# Minibinder variants against a Clostridium HTH domain-containing protein

The target is an HTH domain-containing protein from Clostridium, or possibly one domain of it.

Target sequence: MEKIIQISHQIAYLSNMIYMLSDGILIINEADRIKGVIDILISEFEIKYETLAIYAKLELEDVQNFMDDTNSISIEKKYKLAVAVLFFHYLFERLPN

Starting binder sequence: MKKSKKSKKERKREKIEEIVEIAQDANDDVLEVIVKHPDDIEKIAKAIGEAVAKLVKDIEKKGLLSDKQIKDIVLHLEYLFLFLYFSFIKN

Backbone model:
Amino acid sequence: MEKIIQISHQIAYLSNMIYMLSDGILIINEADRIKGVIDILISEFEIKYETLAIYAKLELEDVQNFMDDTNSISIEKKYKLAVAVLFFHYLFERLPN
Amino acid sequence: MKKSKKSKKERKREKIEEIVEIAQDANDDVLEVIVKHPDDIEKIAKAIGEAVAKLVKDIEKKGLLSDKQIKDIVLHLEYLFLFLYFSFIKN
Repeated sequence: MEKIIQISHQIAYLSNMIYMLSDGILIINEADRIKGVIDILISEFEIKYETLAIYAKLELEDVQNFMDDTNSISIEKKYKLAVAVLFFHYLFERLPN
Repeated sequence: MKKSKKSKKERKREKIEEIVEIAQDANDDVLEVIVKHPDDIEKIAKAIGEAVAKLVKDIEKKGLLSDKQIKDIVLHLEYLFLFLYFSFIKN
């Protein structure tokens, strides 16, 4: 009984690792991925840097600095920006017209 | 300036903006716990659950989404908070 449960947890763990390795490009640099999603929001969904700053609770300069160098703003600010950007993109993709 | 009739595209965008604003209020609550207890995963997971529960109530009160849409968003947002925590904070 205990060995079967332990093997099941190991199988789930290995499956998650294999899945992550299969998507390895997505894990290499999450900040660069966020930049790419910002570009999509602006180009495809006509969102402005000013709008992203408002809904991330950041200054426009913070967003501009992030786009110039993803390490130029604090981790807390990157977290705020990432949540806003990724959730905007999710909602635009998933919600009907 | 004269107020014009909003298009379907504008109404969708305004709805999304309102939902993201509510999500950033939830994010503020989660970040407060992350900053204070960055290694306490149980506290952070609890904070995520409580923040998302409040988000659901706010979205429901404003009539922004259907019950099915709320269910999907809750799962996505909980995952997003955890994923970003492990990607930016824990790692």

All structures and changes in binding described here are computed, not measured.

## Helix 1 and the contacts around it

The first mutant, K12->L with I34->P, is a far poorer predicted binder than the starting baseline. Binder K12 hydrogen-bonds to target N97 and the backbone of target F92 and L95, while binder I34 rests on target Y79. Leucine cannot make those bonds, and proline tends to break helices, so either could explain why no reliable complex is modelled.

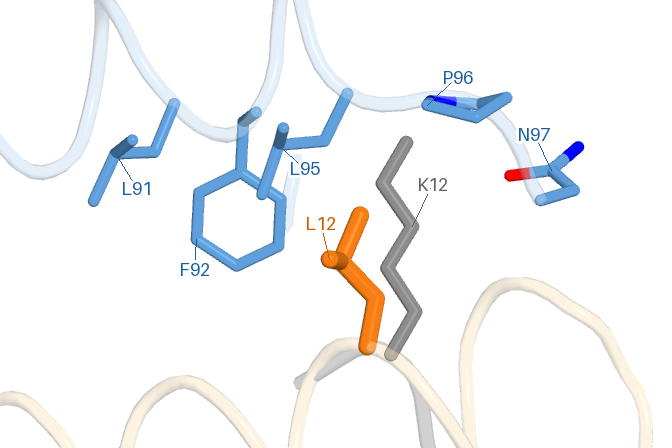
K12->L on the baseline pose near target F92, L95 and N97, with the old side chain gray, the new one orange and target residues blue. Throughout, dashed lines are the polar contacts of just the one model drawn; the description keeps to bonds found in a majority of the models.

Combining E17->Q, N27->E and V30->Y is expected to reduce affinity sharply. In the baseline, binder E17 lies against target Y55 and F88, N27 meets target Y79 and V83, and V30 grazes target Y79. Added charge and bulk near Y79 may be unwelcome, but the mutant's placement is too uncertain to tell.

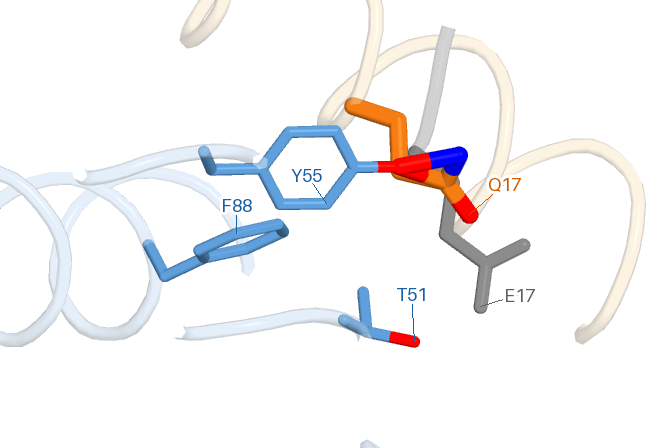
E17->Q with target T51, Y55 and F88.

E17->I, Q24->H and N27->L together are predicted to be severely damaging, again leaving no dependable pose. Binder Q24 ordinarily contacts target A56 and K57 and hydrogen-bonds to the backbone of target K80. A rigid histidine may fit there poorly, although the flanking changes could equally be responsible.

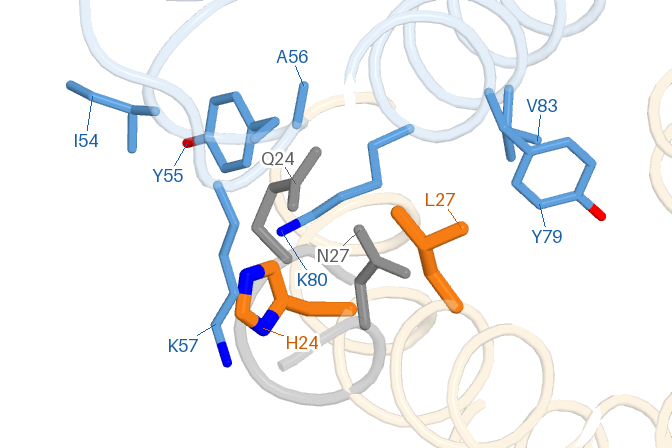
Q24->H and N27->L near target A56, K57, Y79, K80 and V83.

The mutant carrying A23->L, L65->F and F81->N is far inferior by the score and cannot be placed with confidence. The first two changes enlarge binder residues that touch target F87 and L95, respectively. The third puts a polar amide where a helix 3 ring covers target Y79 and V83. Crowding and lost nonpolar contact are both plausible causes.

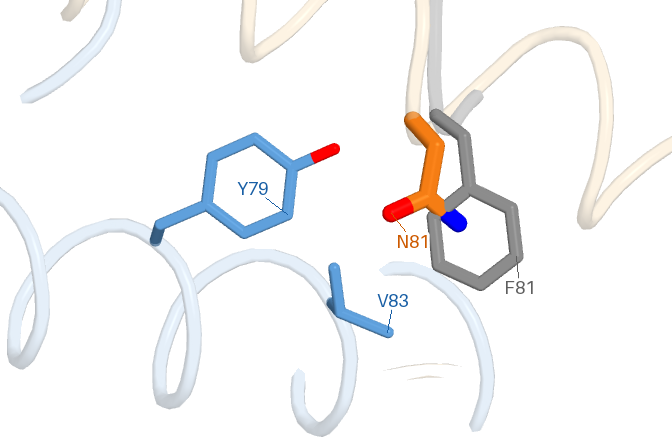
F81->N on the baseline pose, beside target Y79 and V83.

Pairing I16->F with L31->F gives a much poorer predicted binder, with no settled binding mode. Binder I16 nestles among target F88, L91, F92 and L95, and binder L31 lies along target E76, Y79 and K80. Both changes are hydrophobic, so the difficulty is presumably size or shape.

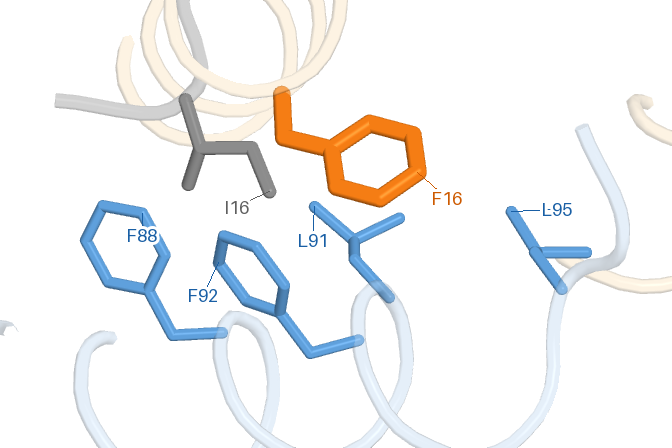
I16->F among target F88, L91, F92 and L95.

With E21->D, D25->G and Y85->N, predicted affinity falls steeply. Binder position 21 still touches target Y55, and position 85 remains marginal to target Y79, but G25 forfeits the salt bridge to target K57. Binder I19 and H76 also slip off target F87. New hydrogen bonds elsewhere apparently cannot offset these losses, and glycine may weaken the helix as well.

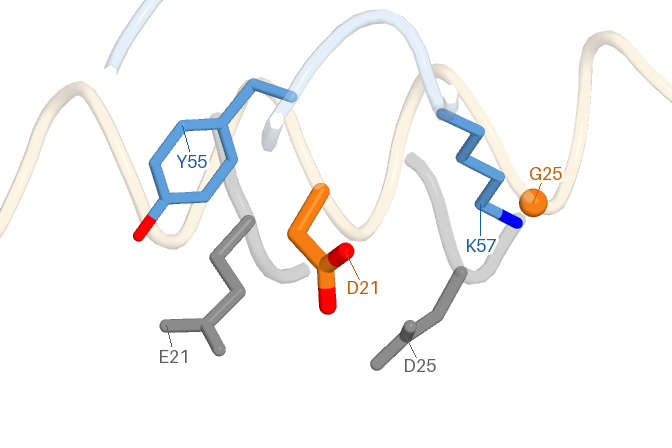
E21->D and D25->G beside target Y55 and K57.

I34->N, D72->T and F81->M are jointly expected to reduce affinity greatly. They alter binder residues that contact target Y79 (I34 and F81) or merely brush target Y90 (D72). Thinner nonpolar cover over Y79 is one possible cause, though there is no trustworthy complex to confirm it.

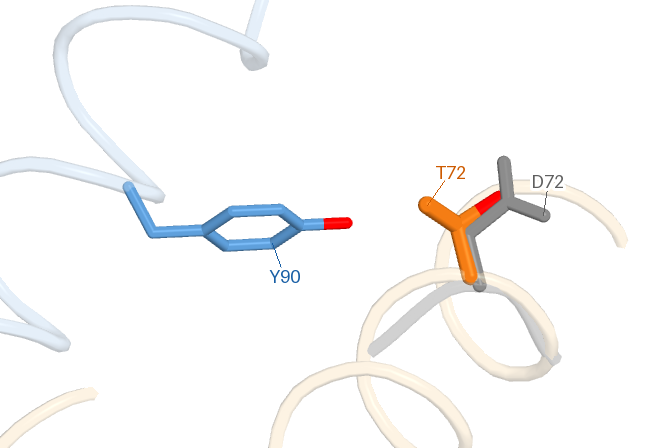
D72->T on the baseline pose, near target Y90.

## Helix 3 along the target surface

The mutant D72->E with I73->F is a better predicted binder. The longer acid at binder position 72 forms a salt bridge with target R94, while F73 keeps isoleucine's contacts with target F87 and L91 and adds Y90. Binder Q24 also gains contact with target V83, although I19 and H76 leave target F87. Greater reach at either position may explain the gain, and both changes enter the baseline.

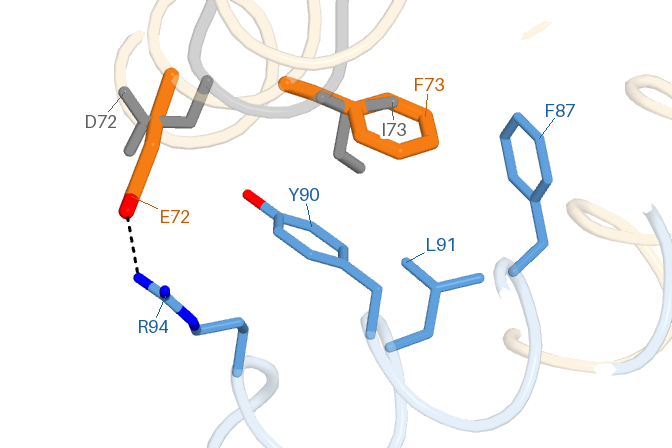
D72->E and I73->F near target F87, Y90, L91 and R94, with the old binder laid onto the new pose.

V35->R with F83->Y is predicted to be tolerated, without clear benefit. Binder R35 makes a salt bridge to target E76, which valine scarcely reaches. Binder Y83 hydrogen-bonds to target E30 but gives up phenylalanine's contact with target L86, and binder N27 loses target V83. Gains and losses may cancel, and the baseline stands.

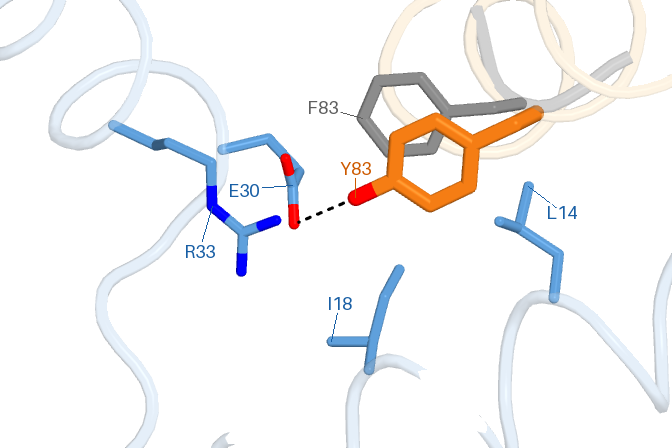
F83->Y near target E30 and R33, with the old binder laid onto the new pose.

E72->S, L75->M and L84->V make a mutant that is inferior by the score. Serine loses the salt bridge to target R94, and binder M75 only skims target M17, whereas leucine contacts target Y13. Binder V84 retains target Y79 and A82 but no longer reaches V83 or L86. Shorter side chains at 72 and 84 probably contribute to the decline.

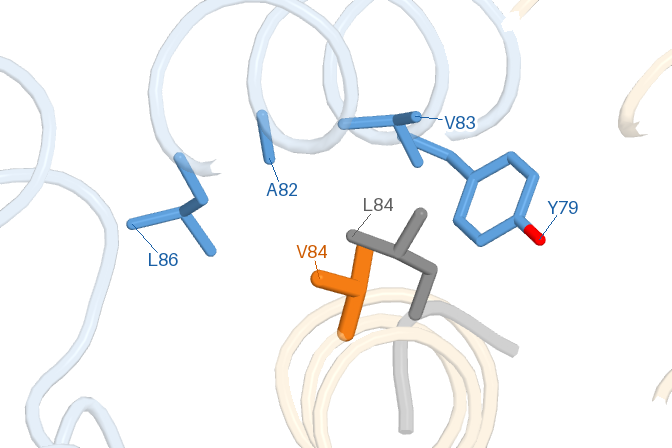
L84->V with target Y79, A82, V83 and L86.

## The middle of helix 1 and the ends of helix 3

Introducing E17->Y, A23->R and Q24->E is predicted to be highly damaging, and the pose becomes unreliable. A long, charged arginine replaces the small binder residue facing target F87, and an acid replaces the amide that bonds to the backbone of target Y55 and K80. Burying either charge could be costly, as could fitting tyrosine against target Y55 and F88.

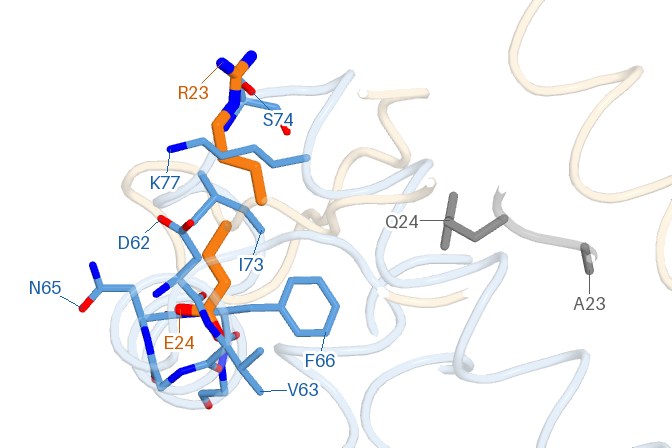
A23->R and Q24->E on the baseline pose, with target residues including D62, F66, M67 and K77.

Predicted binding is also far weaker for V20->Y, L31->Q and F88->L, with no credible placement. Binder V20 sits among target Y55, A84, F87 and F88, where tyrosine may lack room. The other changes make the cover over target Y79 more polar at binder position 31 and smaller at 88.

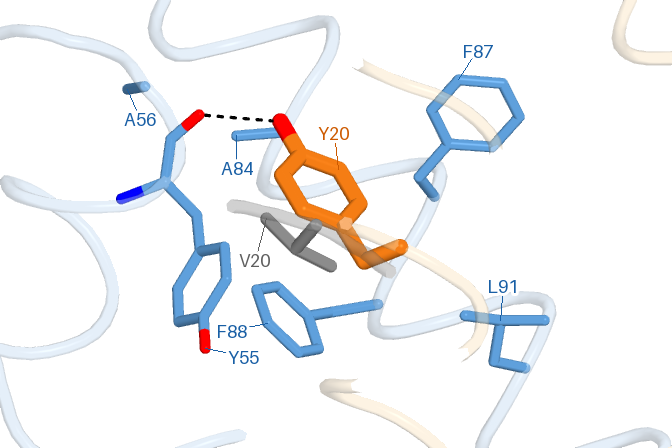
V20->Y among target Y55, A84, F87 and F88.

Q69->E with I89->F is expected to enhance affinity. Binder E69 settles against target L95, which glutamine only brushes, and binder F89 extends isoleucine's contact with target Y79 to I75. The ring's broader surface may be what helps, but the changes are not tested separately. Both are carried forward.

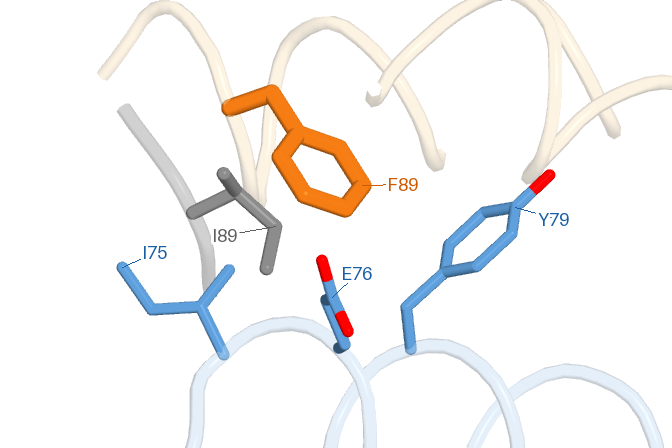
I89->F beside target I75, E76 and Y79.

The combination E21->G, Q24->M and F81->L is superior by the score and becomes the baseline. Binder M24 gives up glutamine's hydrogen bonds and its contact with target K57, but lies against target A56, K80, V83 and now A84. A flexible nonpolar chain plausibly suits this patch. G21 largely withdraws from target Y55, and L81 keeps target V83 while releasing F87, so their contacts offer no evident reason for the gain.

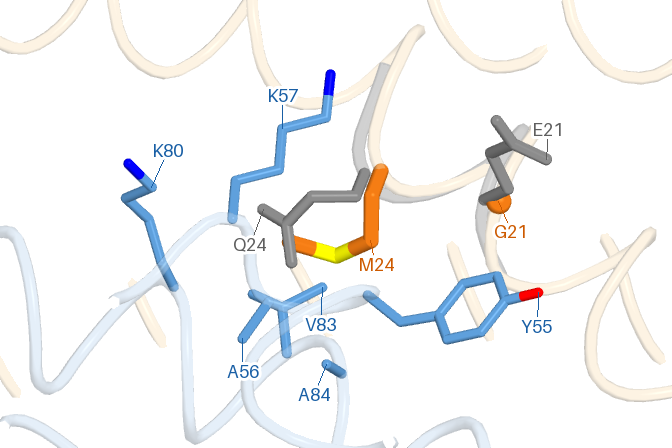
Q24->M and E21->G near target Y55, A56, K80, V83 and A84.

## The flanks of the interface

R13->H with V35->R leaves predicted affinity essentially unchanged, and neither is kept. Binder H13 stays on target F92 and trades contact with target I47 for a hydrogen bond to the backbone of target F45. R35 again pairs with target E76, while binder N27 again loses target V83.

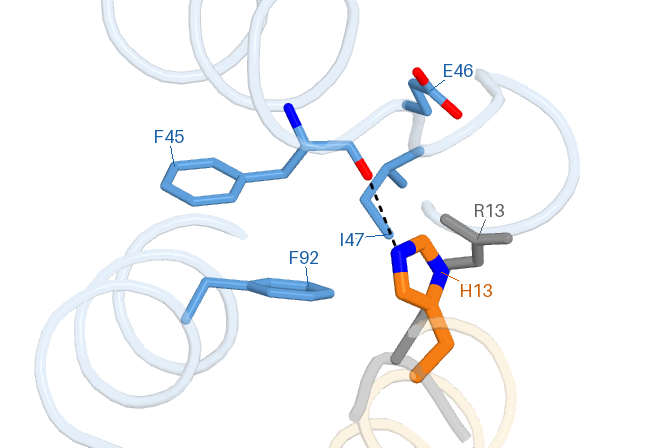
R13->H near target F45, I47 and F92.

The mutant E69->N with F73->R is a poorer predicted binder. Binder E69 by now only grazes target L95 and P96, and asparagine makes no lasting contact. Binder R73 keeps target Y90 and R94, bonding to the latter's backbone, but loses the ring's contacts with target L91 and L95. That loss, and a positive charge beside R94, are likely contributors.

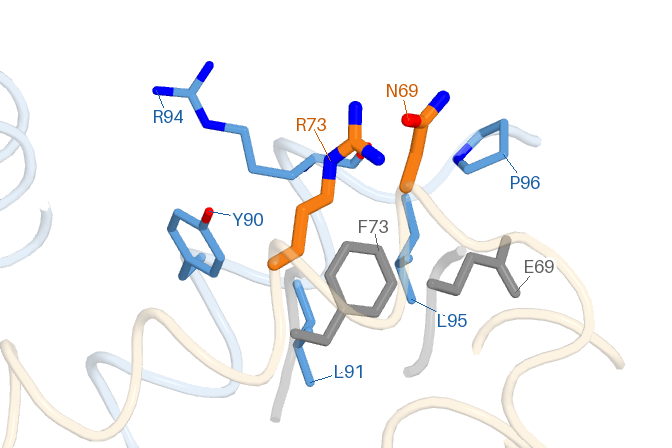
F73->R and E69->N near target Y90, L91, R94 and L95.

V35->R with H76->F is neutral by the score, so the baseline is retained. Binder F76 rests on target Y90 just as histidine does. The salt bridge from R35 to target E76 returns, once more alongside the loss of N27's contact with target V83. Exposure to water may make such a peripheral ion pair worth little.

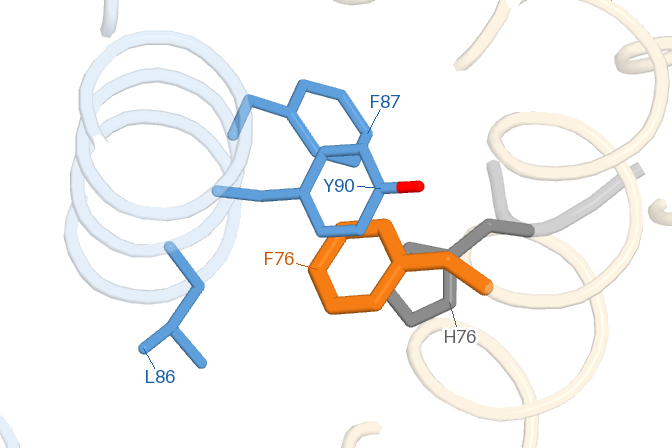
H76->F near target L86, F87 and Y90.

## The interface as a whole

The best design carries E21->G, Q24->M, Q69->E, D72->E, I73->F, F81->L and I89->F. It is a far better predicted binder than the starting design, and its interface is modelled with confidence.

Final binder sequence: MKKSKKSKKERKREKIEEIVGIAMDANDDVLEVIVKHPDDIEKIAKAIGEAVAKLVKDIEKKGLLSDKEIKEFVLHLEYLLLFLYFSFFKN

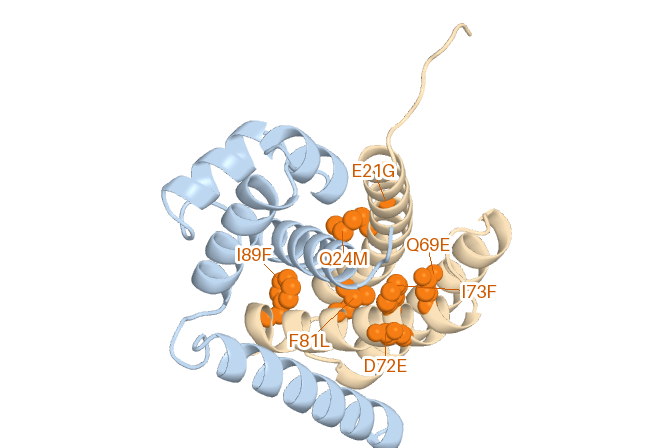
The final complex, with the target pale blue, the binder pale orange and side chains that differ from the start as orange spheres.

The predictions favor nonpolar coverage of the target's helical face from Y79 to L95. On binder helix 1, compact I16, V20 and A23 fit around target F87, F88 and L91, flexible M24 lies over target V83 and A84, and L31 and I34 cover target Y79. On helix 3, the favored residues are aromatic F73 against target Y90, L91 and L95, leucines at 81 and 84 against target V83, and rings at 88 and 89 around target Y79.

Polar contacts border this core. The preferred design keeps binder K9 paired with target E46, K12 bonded to the target backbone, D25 and D28 paired with target K57, and an acid at 72 long enough to reach target R94.

The predictions argue against added bulk at binder positions 16, 20 and 23, proline in helix 1, polar replacements at 31, 34, 73 and 81, and shortening at 25 or 84, while an extra salt bridge from position 35 brings no evident gain. Because every mutant combines changes, these preferences are inferred from combinations rather than established position by position.